# Minibinder design against a Rhodococcus DUF3168 domain-containing protein

Target sequence: MTTSTPYVPGAIRQFLRSIDEYTTLCPADGIVTGDLPPGDITAPFATITAPSNYGVDPMLRRPLIQIDVWVPRWEILGGDVEPEELAWNIGDLGARLIHKARQQKFRNCTWNAEWIDGPITEVDRQRGVDLPLFRSITRFDVKVVVR

Starting minibinder: SRLERQGDYWIPRVPRAIARHPEHAARIRRYRRPFFEDLLRQLREAGRHESAERYERRLRELGVL

Modelled complex:
């Protein structure tokens, strides 16, 4: 019997990877709890982080979860929607799916999430002026009940 | 299957992207190749050989492969 704190970003990753509507746009291998890889991404990519984790009761945690959707520039994307709009659309889709999810199971816990912010889009040029990534940001208040 | 949904979604979008940016057709084909090579690999590993053959044939017609 363990009472360890659940890895909430992993729970969200598992949930999104299980949904065909989401993984059609954002392949499952590109839904991660870490950082973007250093090279070009070839399809939309999602990074899931937990910038904070509130709560005084070890059996009831309330992490703040952030999902960034990263869409490559149009030459790489090859789609029929502008990259910034696709980043918005994938962020909105993920947020709607997560917000509607009820009593999701992960290891020894259950979680529910509330969509509280975003999508907010921006263009990331840290890799170079000519190498933009189109980003959308959504945030969730996640309630986790640990057994 | 999840992989066929991806193929059915992204393959038709190659010619649509080229139609919007014909001056970049060669770049679009080259940049999309790794994504589709990985998709075909996954289809074959999953035993989805009919879909892999069909997608490969179409991707060759499009000049991606």
């Amino acid at each position: 019997m363990t009472t360890s704190t659940p890895y909430v970003p992993g729970a969200i990753r598992q949930f999104l990877r299980s949904i065909d509507e989401y993984t059609t746009l954002c392949p499952a291998d590109g839904i991660v709890t870490g950082d973007l890889p250093p090279g070009d991404i070839t399809a939309p990519f999602a990074t899931i982080t937990a910038p904070s984790n509130y709560g005084v009761d070890p059996m009831l945690r309330r992490p703040l979860i952030q999902i960034d959707v990263w869409v490559p520039r149009w030459e790489i994307l090859g789609g029929d929607v502008e990259p910034e709009e696709l980043a918005w659309n994938i962020g909105d889709l993920g947020a709607r799916l997560i917000h509607k999810a009820r009593q999701q199971k992960f290891r020894n816990c259950t979680w529910n999430a509330e969509w509280i912010d975003g999508p907010i889009t921006e263009v990331d040029r840290q890799r170079g002026v000519d190498l933009p990534l189109f980003r959308s940001i959504t945030r969730f208040d996640v309630k986790v009940v640990v057994r | 299957s999840r992989l066929e949904r991806q193929g059915d979604y992204w393959i038709p979008r190659v010619p649509r992207a080229i139609a919007r940016h014909p001056e970049h057709a060669a770049r679009i084909r080259r940049y999309r190749r790794p994504f589709f090579e990985d998709l075909l690999r996954q289809l074959r590993e999953a035993g989805r050989h009919e879909s892999a053959e069909r997608y490969e044939r179409r991707l060759r017609e499009l000049g991606v492969l």

All structures and binding effects described here are computed predictions, and none has been measured.

## Helix 2 and the target's E75–G78 stretch

The first mutant is V14->T + Y31->G. Binder V14, in helix 1, grazes target G78, while Y31, in helix 2, packs against target E75 and I76. The pair is predicted to diminish binding sharply, and no reliable pose emerges. This mutant alone cannot separate the two substitutions. The starting design remains the parent, the best design so far, on which each mutant is built and against which it is judged.

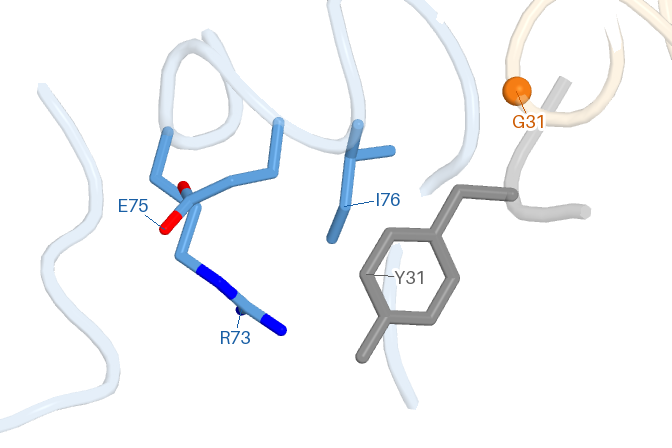
Y31->G overlaid on the parent's pose near target R73, E75 and I76, with the old side chain gray, the new one orange and target residues blue. The close-ups each come from a single predicted structure, whose polar contacts are dashed; a bond that most other predictions lack is treated as absent in the text.

R32->Q replaces a helix 2 arginine that hydrogen-bonds to the backbone of target T42 and L77 and rests on L77 and G78. The mutant is far less likely to bind, by the model, and has no dependable placement. This particular parent may rely on arginine's reach to span both target loops.

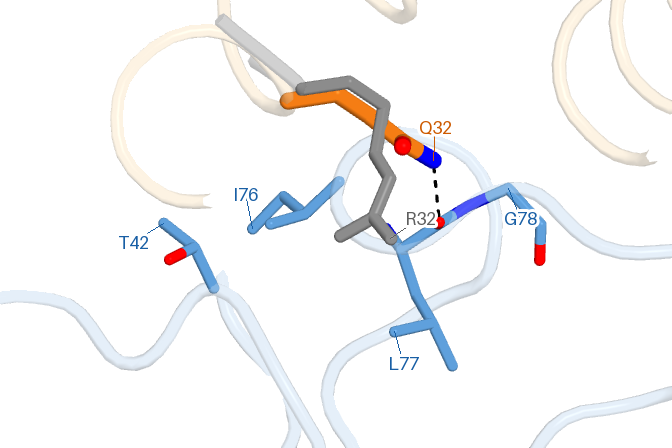
R32->Q beside target T42, I76, L77 and G78.

Y31->G on its own removes the ring that lies against target E75 and I76. It outperforms the parent in silico and becomes the new parent. Glycine only brushes those residues, so the tyrosine may have been crowding the loop. The earlier double mutant's setback therefore probably comes from V14->T, alone or in combination.

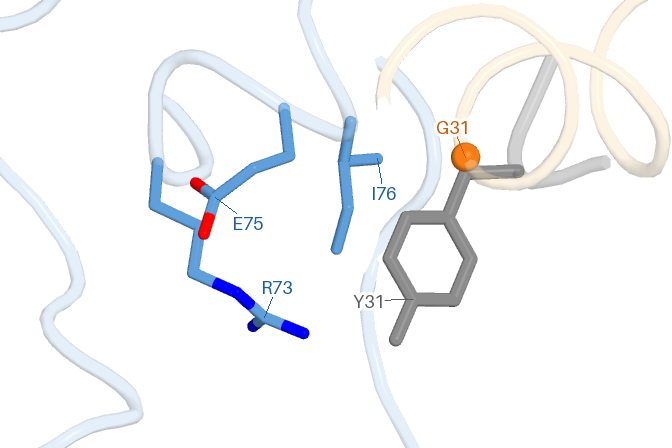
Y31->G beside target R73, E75 and I76.

## Around target W74 and the neighbouring acidic residues

H21->R alters the loop between the binder's helices, where histidine leans on target W74. The predicted effect is strongly negative, and the model cannot place the binder with confidence. The histidine's contact does not explain so large a drop in this parent.

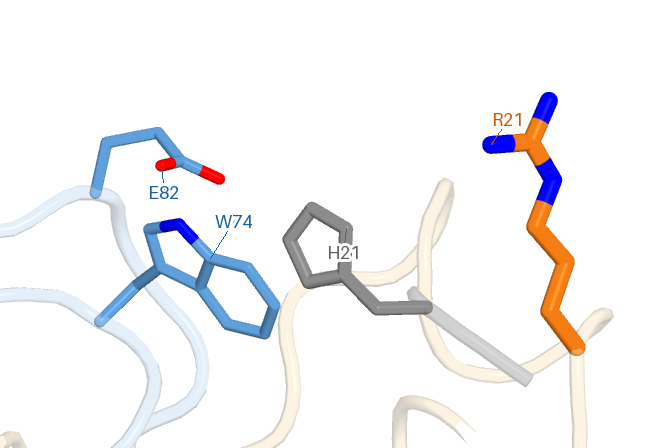
H21->R overlaid on the parent's pose near target W74 and E82.

In helix 1, R16->E reverses the charge of a residue that packs on target D80 and forms a salt bridge with it. Binding is predicted to diminish greatly, with no trustworthy pose. The likely cause is that attraction to the aspartate turns into repulsion.

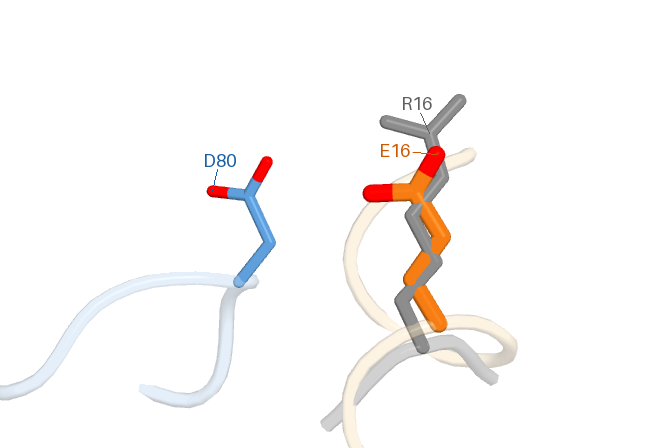
R16->E beside target D80.

G31->L puts a side chain back where the binder's glycine skims target E75 and I76. The mutant underperforms badly in silico. Leucine does pack on I76, but binder R13 loses its packing on target D80, and binder R32 comes away from target G78. Since both tyrosine and leucine trail glycine, bulk here probably keeps the rest of the interface from settling.

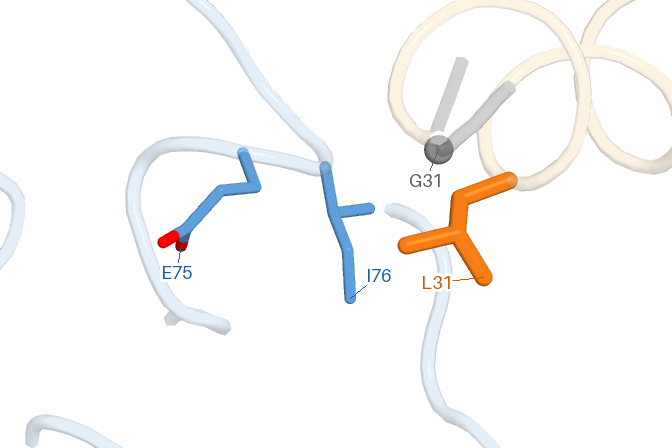
G31->L beside target E75 and I76.

A17->H + P34->N changes both helices: binder A17 sits against target G78, and P34 against target T42. By the model, this mutant is much less likely to bind, and its position is uncertain. Histidine may be too large for the alanine's spot, or the proline may help shape helix 2; neither is tested separately.

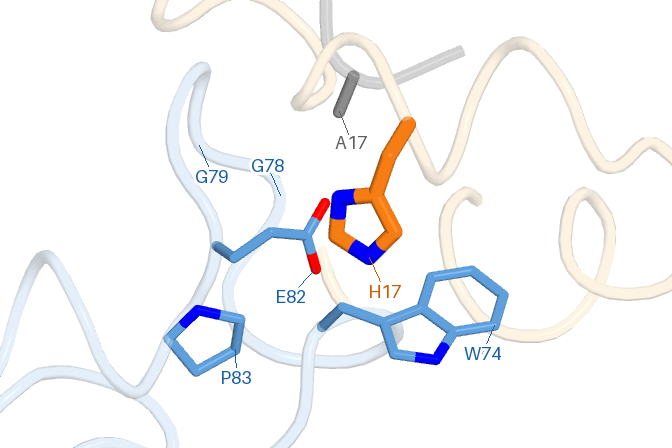
A17->H overlaid on the parent's pose near target W74, G78, G79 and E82.

R20->F substitutes a helix 1 arginine that hydrogen-bonds to the backbone of target G79, packs on D80 and V81, and pairs with E82. The predicted effect is heavily negative, and no convincing complex forms. Phenylalanine supplies neither charge nor a hydrogen-bond donor, both of which this acidic stretch appears to need.

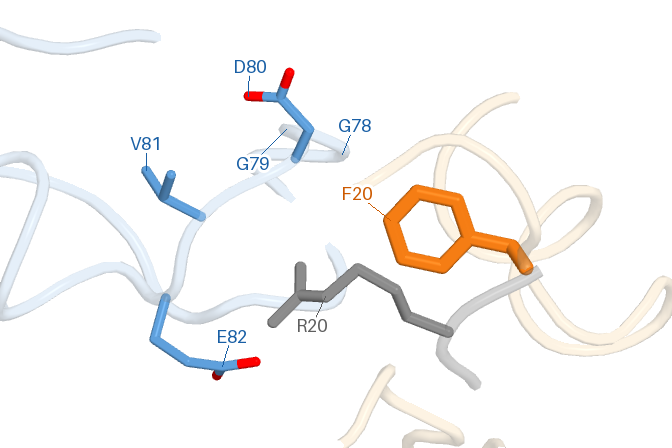
R20->F overlaid on the parent's pose near target G78 through E82.

Binder R27, in helix 2, lies along target E75 and makes a salt bridge to it. R27->M is predicted to diminish binding severely. Methionine still packs on E75, but the bridge is gone, and binder R32 no longer rests on target G78. With the packing preserved, the missing charge is the likeliest cause.

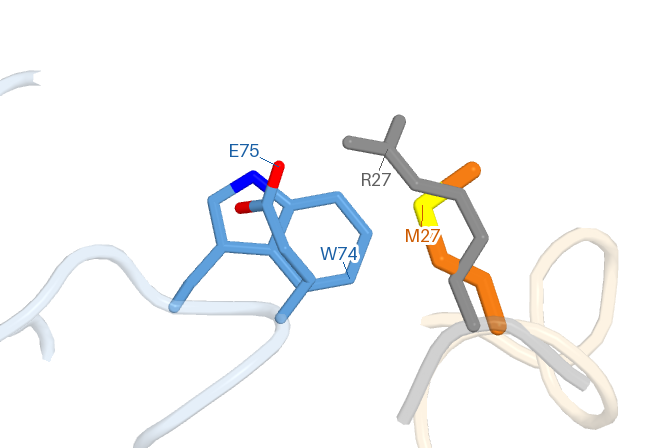
R27->M beside target W74 and E75.

A19->E + H21->F combines a helix 1 position that has no consistent target contact with the loop histidine on target W74. In silico, the mutant underperforms by a wide margin. Phenylalanine stays on W74 and E19 finds no steady partner, while binder R20 loses its hydrogen bond to target G79 and its packing on D80. Either the added negative charge near an acidic surface or the nonpolar ring could be disturbing R20.

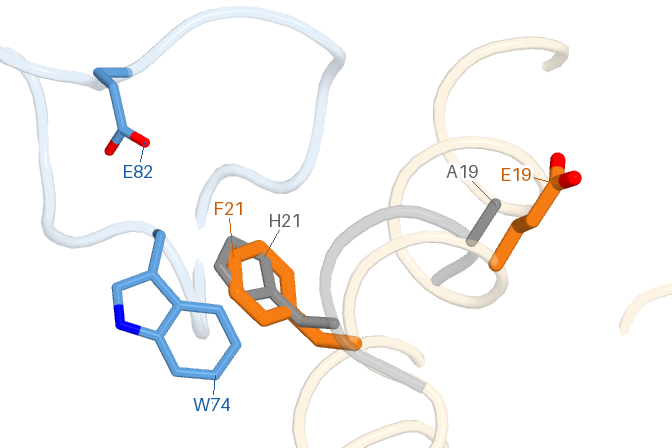
H21->F and A19->E, shown with target W74 and E82.

## Helix 1 and the A43 contact

Q6->I + Y9->R changes the early part of helix 1. Binder Q6 hydrogen-bonds to the backbone of target T23 and packs on T24 and P27, while Y9 covers target T24 and L25. The mutant is far less likely to bind, by the model, which finds no secure pose. Isoleucine cannot make the side-chain hydrogen bond, and arginine brings charge to a partly nonpolar patch, so either could be responsible.

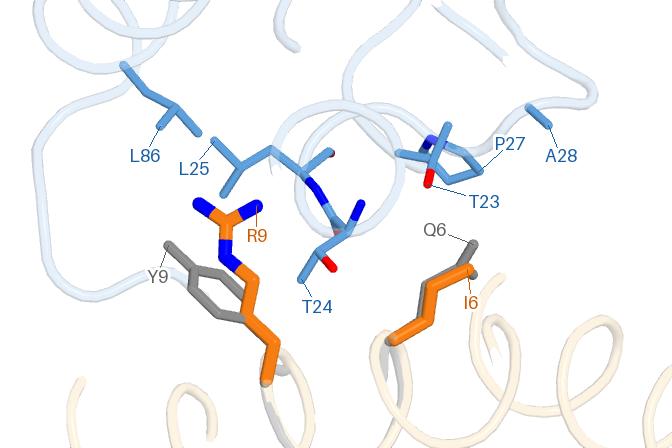
Q6->I and Y9->R overlaid on the parent's pose near target T23, T24, L25 and P27.

R20->Y returns to the binder arginine that engages target G79 through E82. The substitution is predicted to diminish binding steeply and leaves the pose unresolved. Tyrosine can donate a hydrogen bond, but that is apparently no replacement for a flexible, positively charged side chain.

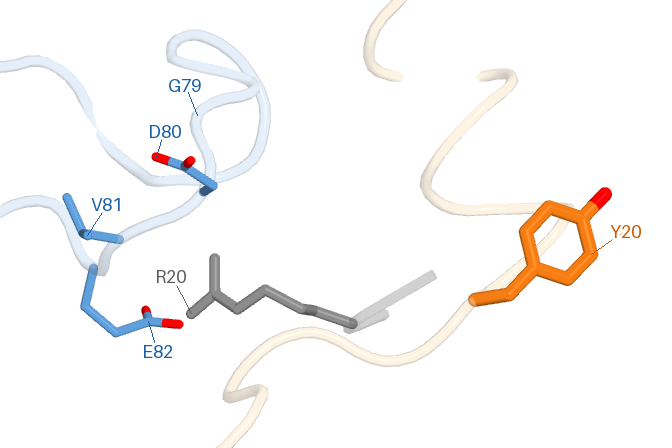
R20->Y overlaid on the parent's pose near target G79, D80, V81 and E82.

V14->E + R20->M changes that same arginine along with the binder valine that just reaches target G78. The predicted effect is strongly negative, again without a credible pose. Losing the E82 salt bridge would fit the other position 20 mutants, but the new glutamate near an acidic loop may also contribute.

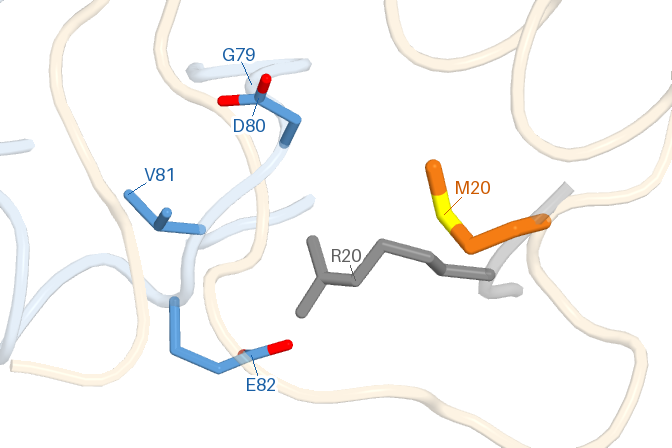
R20->M overlaid on the parent's pose near target G79, D80, V81 and E82.

In R5->L + F35->I, helix 1 gives up an arginine that packs and forms a salt bridge with target D20, and helix 2 gives up a ring resting on target A43. This mutant greatly underperforms in silico and cannot be placed reliably. The lost charge pair and the smaller hydrophobic side chain are both plausible causes.

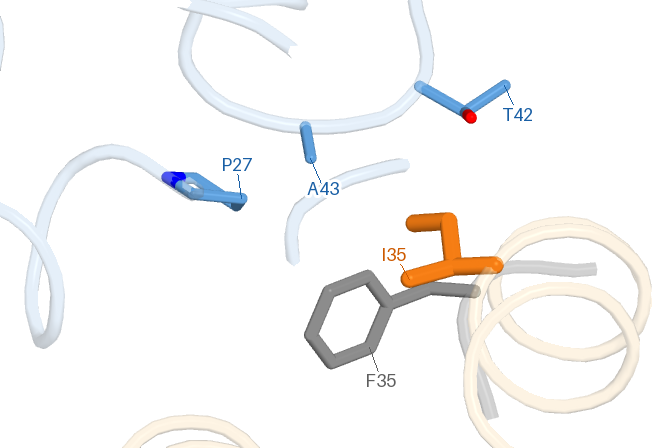
F35->I beside target P27, T42 and A43.

## Helix 2 along target W74–L77

I28->T puts a smaller, polar residue where the binder's isoleucine packs on target W74. The predicted effect is about neutral, and the parent is kept. Threonine makes only glancing contact with W74 and E75, while binder A17 gains packing on target G79. The isoleucine's contact may be dispensable, or the gain may offset its loss.

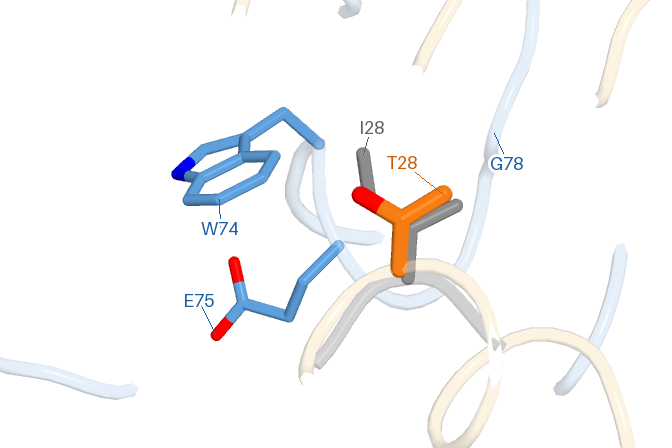
I28->T beside target W74, E75 and G78.

R32->Q is now made in the parent carrying G31, where the arginine hydrogen-bonds to the backbone of target T42, I76 and L77 and packs on L77 and G78. It is predicted to boost binding and is carried forward. Q32 packs on I76 and L77, and its backbone hydrogen-bonds to that of target E75.

Binder R20 gains hydrogen bonds to the backbone of target D80 and V81, and binder F35 reaches target T42. Packing is lost between binder R16 and R20 and target D80, and between binder A17 and target G78. The two R32->Q mutants differ only at position 31, so removing the tyrosine probably lets helix 2 approach closely enough for glutamine to work.

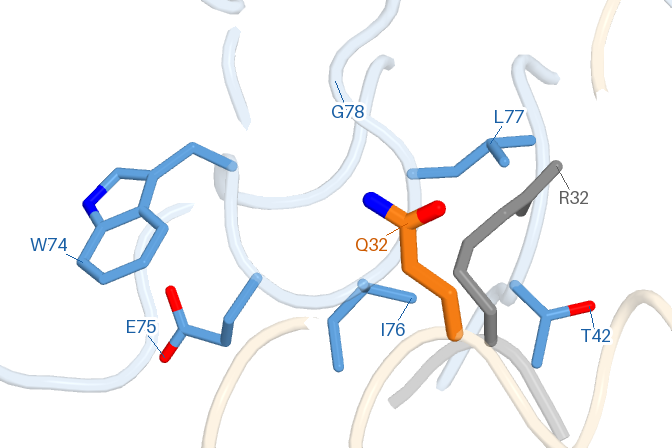
R32->Q beside target T42 and W74 through G78.

## Contacts at target D20, A43 and D80–E82

R2->I acts at the start of helix 1, where the arginine now hydrogen-bonds to the backbone of target R17 and forms a salt bridge with D20. The mutant is more likely to bind, by the model, and takes over as parent. Isoleucine packs on target D20 and T23. Binder I28 gains contact with target E75, while binder Q6 and R27 lose packing on target P27 and W74, respectively. Compact packing may be worth more here than a salt bridge at the exposed end of a helix.

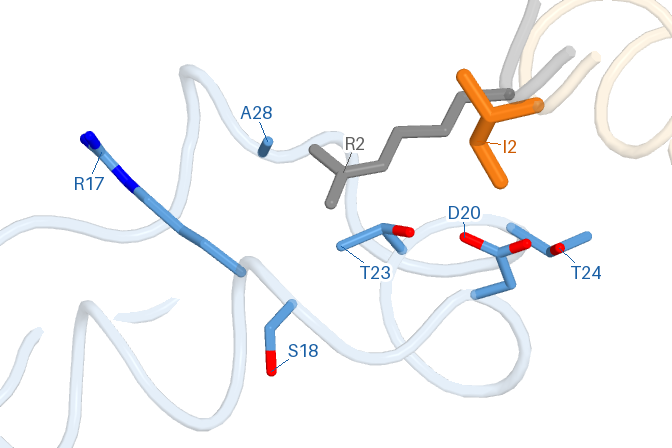
R2->I beside target R17, D20, T23 and T24.

F35->T replaces the helix 2 ring that now packs on target A43 and L77. The mutant underperforms markedly in silico. Threonine hydrogen-bonds to the backbone of target T42, but the binder shifts, and its R20 loses backbone hydrogen bonds to target G79 and V81 as well as packing on V81. The large hydrophobic ring seems to steady the whole pose.

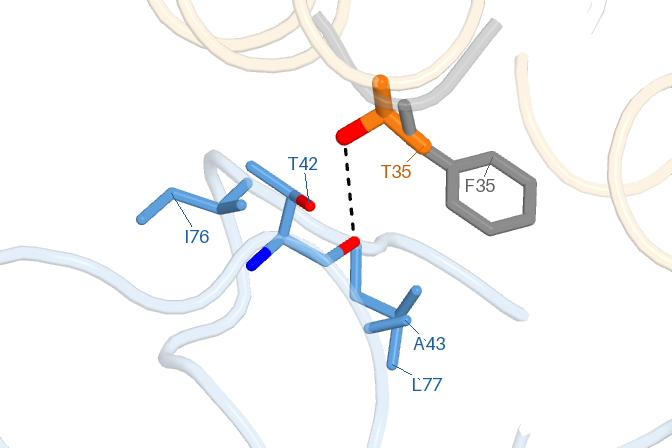
F35->T beside target T42, A43, I76 and L77.

R13->Q + H21->R changes two binder residues facing the acidic loop. R13 packs on target G79 and D80 and forms a salt bridge with D80; H21 rests on target W74 and now hydrogen-bonds to E82. The predicted effect is positive, and both substitutions are kept. Q13 stays on G79 and hydrogen-bonds to the D80 backbone, while R21 keeps W74 and forms a salt bridge with E82.

Binder R16 and R20 regain packing on target D80, and binder A17 packs on target G79. Meanwhile, R20 loses its hydrogen bonds to G79 and V81, and binder I28 leaves target E75. Moving a positive charge from position 13 to 21 may spread the arginines better across the acidic residues. Neither substitution is isolated in this parent, and the earlier result for H21->R suggests that its value depends on its neighbours.

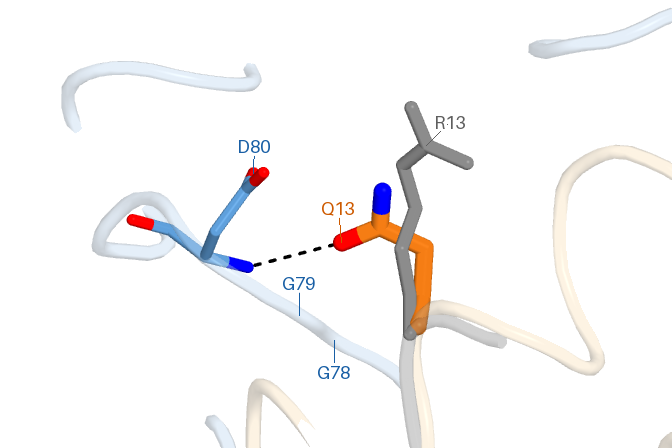
R13->Q beside target G78, G79 and D80.

## What the target wants from a binder

The best design overall carries R2->I + R13->Q + H21->R + Y31->G + R32->Q. It far outperforms the starting design in silico, and its interface is predicted with confidence.

Final minibinder: SILERQGDYWIPQVPRAIARRPEHAARIRRGQRPFFEDLLRQLREAGRHESAERYERRLRELGVL

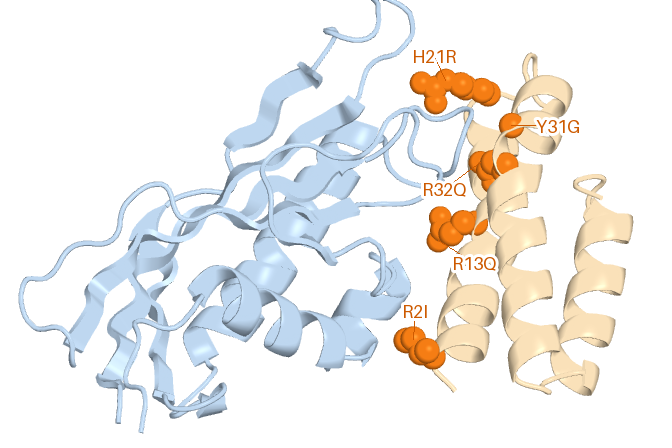
The final complex, with the target pale blue, the binder pale orange and side chains that differ from the start as orange spheres.

The predictions favor positive charge aimed at the target's acidic loop: binder R16 at D80, R20 at E82, and R27 at E75. Binder R21 adds another bridge to E82, although it is favored only in the later design, alongside Q13.

They also favor room beside target E75 and I76. Glycine suits binder position 31, and with it in place, glutamine suits position 32. A large hydrophobic residue is preferred at position 35, against target A43 and L77, while position 28 accepts either isoleucine or threonine.

On the target's D20–L25 helical surface, isoleucine is favored over arginine at binder position 2. Binder R5, Q6, Y9 and W10 also carry this side of the modelled interface, with W10 extending to target P44, L77 and G78, though none is tested individually.

The predictions argue against a negative charge at binder position 16, neutral replacements at 20 or 27, bulk at 31, and a small polar residue at 35. They also caution against judging a substitution in only one parent, since its predicted effect can reverse once a neighbour changes.